Changing an antibody Fv against a conserved domain protein

The target was a small protein annotated as a conserved domain protein, and the sequence used may be just one domain of it. Its site was a largely polar surface of helices and connecting loops.

Target sequence: MQYNEIIKQLREDRDLTQEQIATILNCSQTAYSKYEKGLREISIQNLIKLAKFYNVSMDYITGLTSNPKPNYITKNKIDINNNFGKINIK

Starting antibody: VH: QVQLVQSGAEVVKPGASVKVSCKASGYFYTLPRIHWVRQAPGQGLEWIGSIDEQIGLINYAQKFQGRATLTVDTSISTAYMELSRLRSDDTAVYYCTRLVRLSNTIEYVWGKGTTVTVSS VL: DIVMTQTPLSLSVTPGQPASISCKSSQSLLDSDGDSYLSWYLQKPGQSPQSLIYKASNRASGVPDRFSGSGSGTDFTLKISRVEAEDVGVYYCGQGKKLPTTFGSGTKVEIK

Every structure and binding effect described here was computed, and none was measured. Residues are numbered sequentially along each chain, not by an antibody convention.

In the starting model, the heavy chain surrounded target Arg14 and Asp15 and reached Glu12, Asp13, Phe53 and Tyr54. The light chain lay against target Arg11, Glu12, Thr17, Gln18 and Gln29. Each mutant was compared with the parent sequence, the best design up to that point.

Heavy-chain E53W was tried, and predicted binding dropped sharply. Glu53, in CDR-H2, had only grazed target Lys77, and tryptophan found no steady partner. Neighboring heavy-chain Gln54 lost its packing against target Arg14 and its hydrogen bond to the target Tyr54 backbone, suggesting that the large ring disturbed the loop.

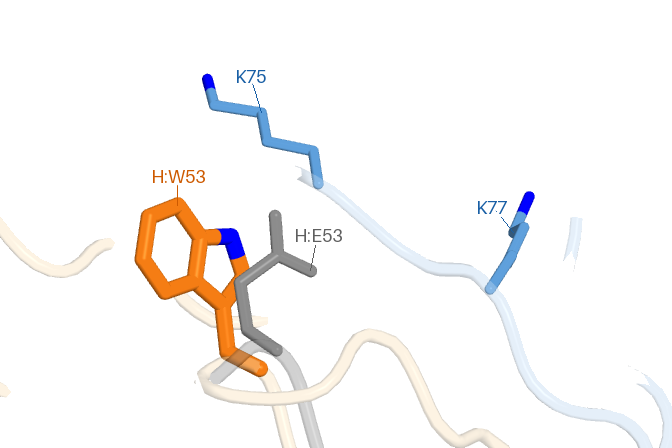
Heavy-chain E53W near target Lys75 and Lys77, with the old side chain gray, the new one orange and target residues blue. Throughout, dashed lines are the polar contacts of just the one model drawn; the description keeps to bonds found in a majority of the models.

The heavy-chain P32Y mutant was expected to keep the parent's affinity. Proline had made no steady contact from CDR-H1, whereas tyrosine rested against target Asp13 and Arg14. Heavy-chain Arg33 gained a hydrogen bond to the target Asp15 backbone, but heavy-chain Thr30 and Leu31 lost theirs to Arg14. Gains and losses apparently canceled, and the change was not kept.

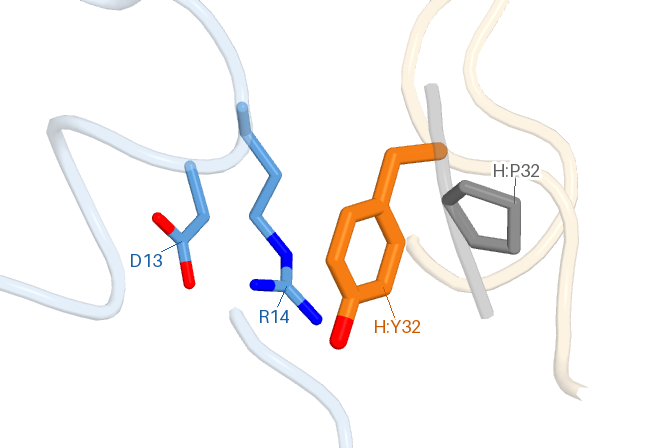
Heavy-chain P32Y beside target Asp13 and Arg14.

Checked in silico, heavy-chain E53Y looked like a major downgrade. Tyrosine made no steady contact either. Heavy-chain Gln54 traded packing for a hydrogen bond to target Arg14, while heavy-chain Thr30 and Leu31 lost their bonds to it. Both aromatics had fared badly, perhaps through their bulk or the removal of a negative charge near target lysines.

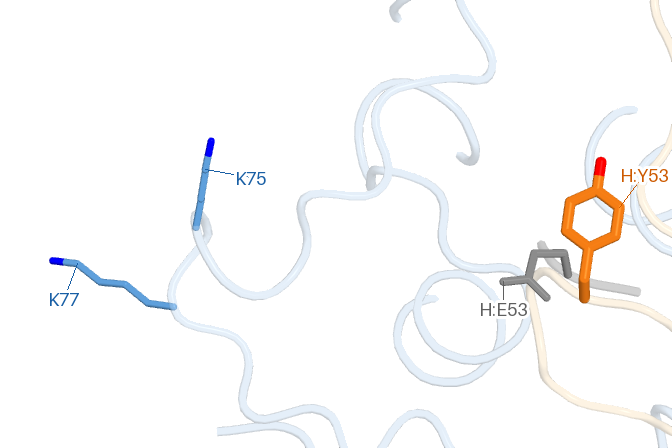
Heavy-chain E53Y near target Lys75 and Lys77.

With heavy-chain L31W/I58N and light-chain K55I, binding dropped in the model. Trp31 kept the backbone hydrogen bond to target Arg14, and Asn58 lost a faint touch on target Ile80. Replacing Lys55 in CDR-L2 removed a salt bridge to target Glu12, along with a like-charge approach to Arg11. The pose shifted, and no single change could be blamed.

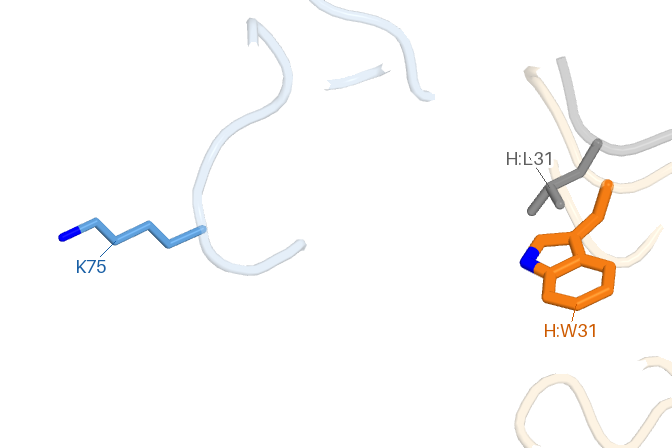
Heavy-chain L31W near target Lys75.

The heavy-chain G56S mutant was predicted to match the parent sequence and was set aside. Glycine's backbone hydrogen bond with target Ile78 disappeared, and serine offered no replacement. That bond probably contributed little.

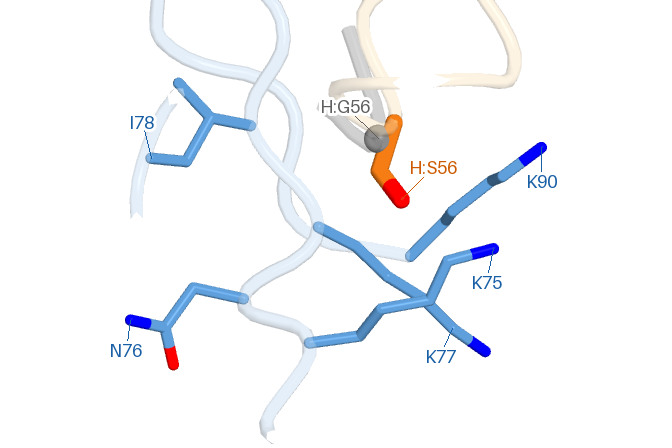
Heavy-chain G56S with target Lys75, Asn76, Lys77, Ile78 and Lys90.

Light-chain L99P looked like an upgrade in the calculations and entered the parent sequence. In CDR-L3, leucine had brushed target Asn82, and proline merely brushed Gln20. The gains lay in CDR-L1, where Asp31 settled against target Thr17 and hydrogen-bonded to the Glu19 backbone, despite their like charges. Light-chain Asp33 lost a hydrogen bond to target Gln18 but escaped a like-charge approach to Glu36. Proline restricts the backbone, so it may have helped by repositioning the light-chain loops.

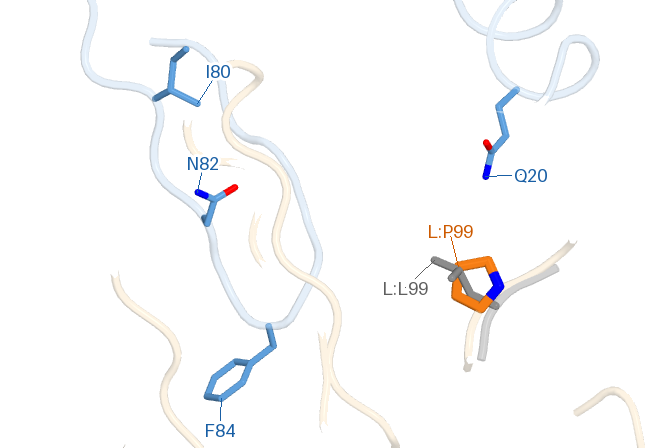
Light-chain L99P with target Gln20, Ile80, Asn82 and Phe84.

Heavy-chain G56P was tried, and modeled binding fell steeply. Neither residue made steady contact in this background, yet the pose shifted and heavy-chain Thr30, Leu31 and Arg33 lost hydrogen bonds to target Arg14. Since serine had been tolerated, proline's rigid backbone was a likelier cause than simply having a side chain.

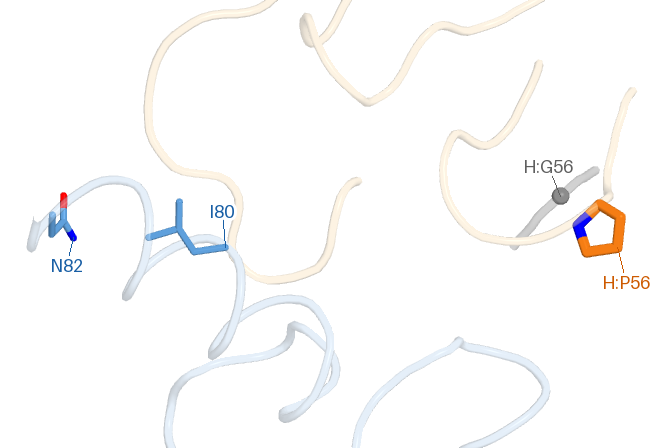
Heavy-chain G56P near target Ile80 and Asn82.

The mutant combining heavy-chain P32Y/I106F with light-chain T101Y was predicted to gain affinity and became the parent sequence. Tyr32 again lay against target Asp13 and Arg14. In CDR-H3, Phe106 pressed against target Glu12, which isoleucine had only skimmed; flat rings can cover the aliphatic stretches of charged side chains. Tyr101 made a slight new contact with target Gln20. As the pose shifted, heavy-chain Gln54 gained a hydrogen bond to target Arg14, while heavy-chain Thr30 and Leu31 lost theirs. P32Y alone had been neutral in an earlier background, so the credit belonged to the combination.

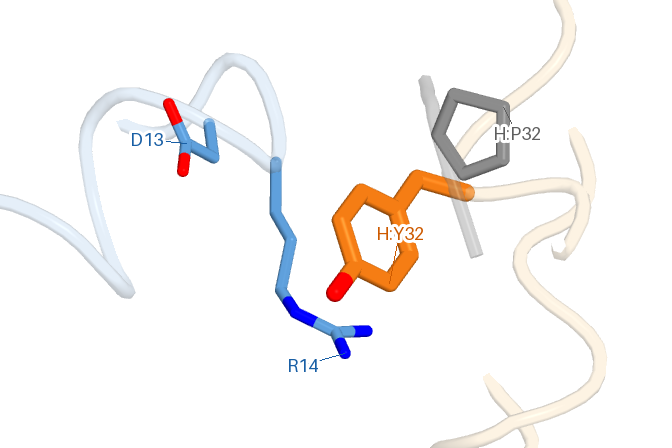
Heavy-chain P32Y against target Asp13 and Arg14.

In silico, heavy-chain I55Y/L99H/Y108R looked like a severe downgrade. His99 exchanged leucine's packing against target Asp15 for a hydrogen bond, and Arg108 replaced tyrosine's hydrogen bond and packing with a salt bridge to the same residue. However, Ile55 had nestled against target Arg14, Phe53 and Tyr54, and tyrosine held none of them. The pose shifted, and other contacts with Arg14 vanished. Charge pairing apparently could not offset the lost packing, though the changes were not tested separately.

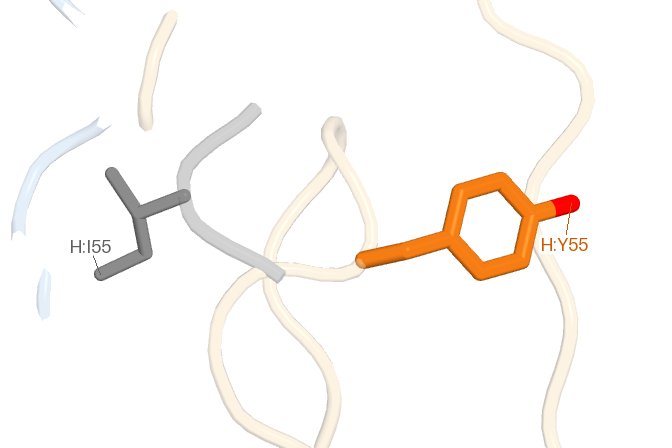
Heavy-chain I55Y, with the old binder laid onto the new pose and no target residue close enough to draw.

Heavy-chain L57I was tried with light-chain D33A/P100I, and computed binding declined. Ile57 reached target Phe53, where leucine had only grazed Leu16, and position 100 stayed without a steady partner. Asp33 had formed a salt bridge with target Arg11 and a backbone hydrogen bond to Gln18; alanine made only glancing contacts in a shifted pose. Losing that charge pair was a plausible but unisolated cause.

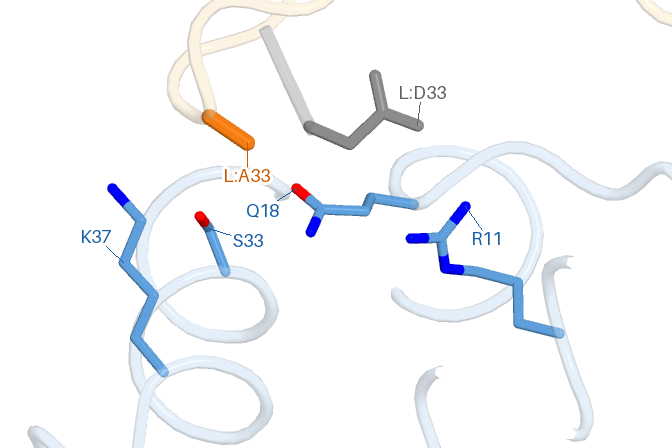
Light-chain D33A with target Arg11, Gln18, Ser33 and Lys37.

Heavy-chain G56S, now in the updated parent sequence, was again expected to leave affinity about the same and was not kept. Neither glycine nor serine engaged the target steadily.

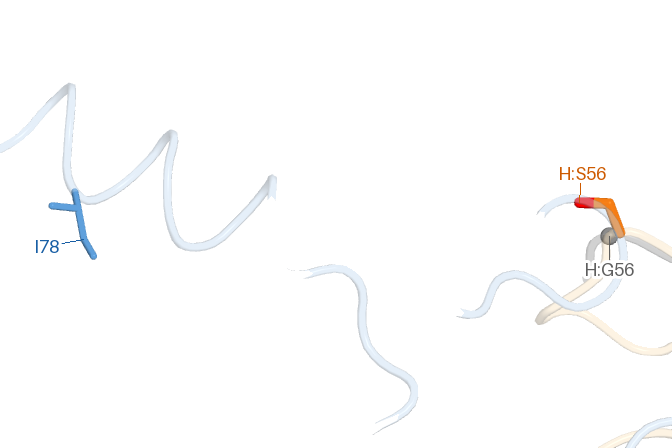
Heavy-chain G56S near target Ile78.

Heavy-chain Q54Y with light-chain D31T/Y37N looked like a large step down in the model. Gln54 had hydrogen-bonded to target Arg14 and Asn55, which tyrosine only brushed. Thr31 gave up aspartate's hold on target Thr17, Gln18 and Glu19, and the shorter Asn37 lost tyrosine's hydrogen bond to Arg11. The pose moved and light-chain Asp33 lost its salt bridge. Contacts from both chains suffered together, so individual costs remained unknown.

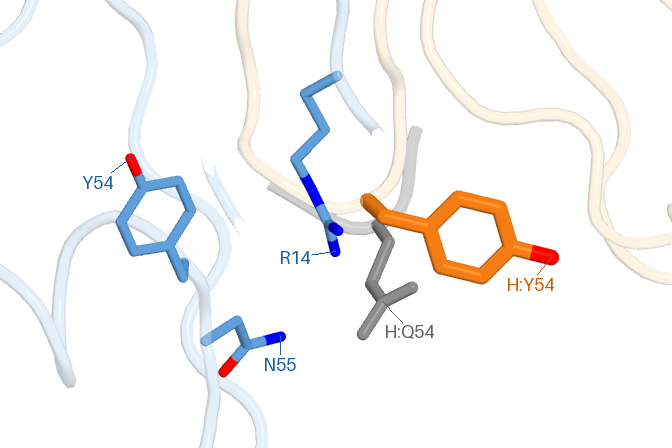
Heavy-chain Q54Y with target Arg14, Tyr54 and Asn55.

When heavy-chain N104R was tried, predicted binding held steady, and the parent sequence stayed. Although the pose shifted, neither side chain made steady contact from CDR-H3, so the added charge seemed to have no partner.

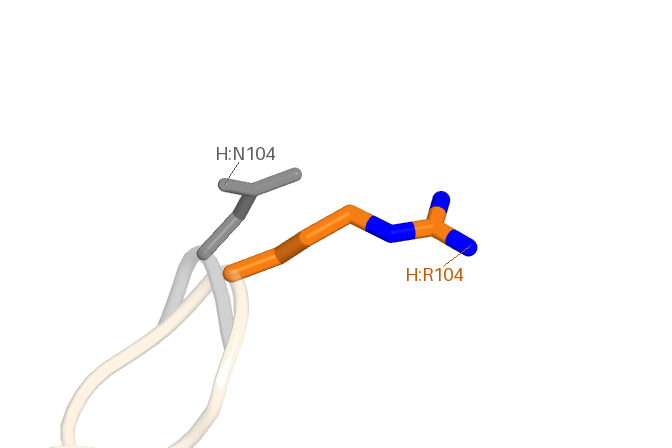
Heavy-chain N104R, with no target residue close enough to draw.

The light-chain S32G/P99N/P100F mutant was predicted to lose affinity. Ser32 had hydrogen-bonded to target Gln18 and Ser33 and leaned on Gln29, all of which glycine merely skimmed. Asn99 gained a hydrogen bond to target Gln20, Phe100 grazed Asn81 and Asn82, and light-chain Lys98 formed a salt bridge with target Glu19. These gains may have been outweighed by losing serine's contacts or by loosening the loops, since a glycine came in and two prolines went out.

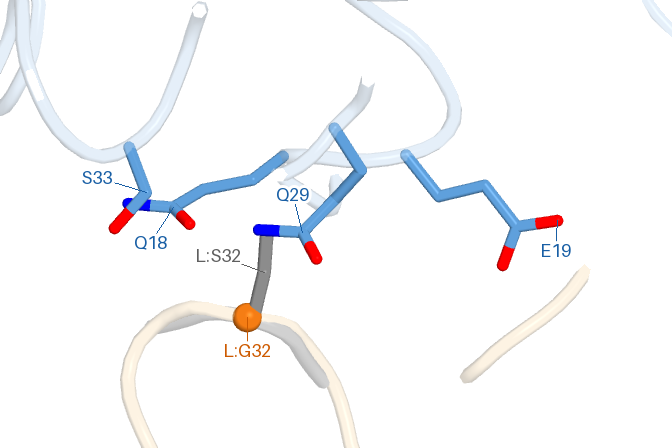
Light-chain S32G with target Gln18, Glu19, Gln29 and Ser33.

Checked computationally, heavy-chain R101N looked like a major downgrade. From CDR-H3, arginine had formed salt bridges with target Glu12 and Asp13. The shorter, neutral asparagine managed only a hydrogen bond to Asp13, and heavy-chain Phe106 came away from Glu12. This single change suggested that the acidic pair needed a long, positive partner.

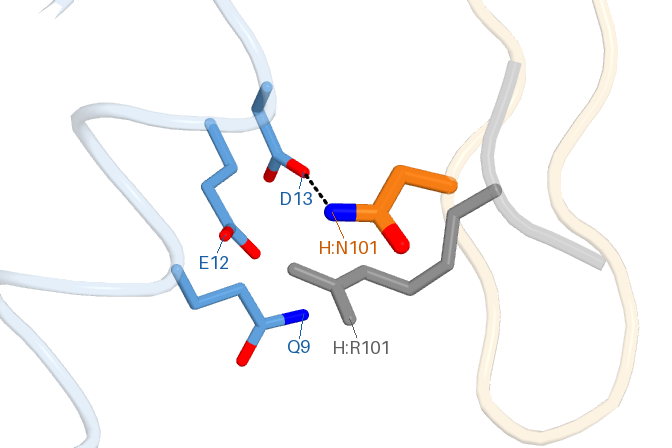
Heavy-chain R101N with target Gln9, Glu12 and Asp13.

The best design overall carried heavy-chain P32Y/I106F and light-chain L99P/T101Y. It was predicted to bind far better than the starting antibody, with a confidently modeled interface.

Final antibody: VH: QVQLVQSGAEVVKPGASVKVSCKASGYFYTLYRIHWVRQAPGQGLEWIGSIDEQIGLINYAQKFQGRATLTVDTSISTAYMELSRLRSDDTAVYYCTRLVRLSNTFEYVWGKGTTVTVSS VL: DIVMTQTPLSLSVTPGQPASISCKSSQSLLDSDGDSYLSWYLQKPGQSPQSLIYKASNRASGVPDRFSGSGSGTDFTLKISRVEAEDVGVYYCGQGKKPPYTFGSGTKVEIK

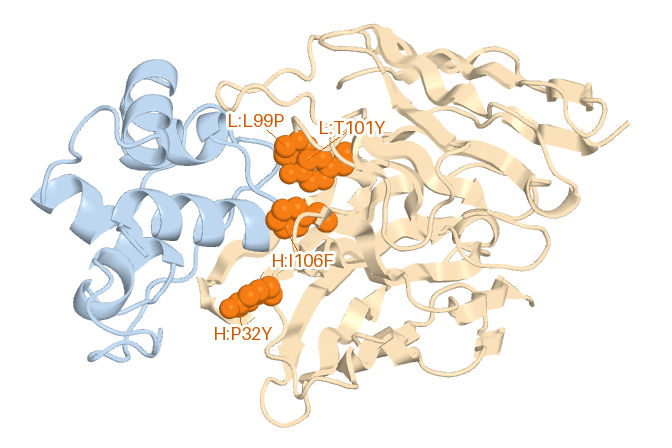
The final complex, with the target pale blue, the binder pale orange and side chains that differ from the start as orange spheres.

The predictions favored a binder that combined charge pairing with close packing along target Arg11 to Glu19. The clearest need was a long, positive side chain at heavy-chain 101, facing target Glu12 and Asp13. In the favored model, heavy-chain Tyr32 and Phe106 added aromatic cover there. Heavy-chain Asp52 and Gln54 gave target Arg14 acidic and hydrogen-bonding partners, while Ile55 supplied a compact hydrophobe against target Phe53 and Tyr54. Heavy-chain His35 and Tyr108 hydrogen-bonded to target Asp15, with heavy-chain Leu99 packed alongside.

On the light chain, the predictions favored Asp33 and Tyr37 facing target Arg11, and small polar Asp31 and Ser32 along target Thr17 to Glu19, although these were only changed in groups. Proline at light-chain 99 helped on its own, probably through loop shape. The models argued against aromatics at heavy-chain 53, proline at heavy-chain 56, and trading established packing and hydrogen bonds for new polar contacts. Serine at heavy-chain 56 and arginine at heavy-chain 104 were tolerated but brought no predicted gain.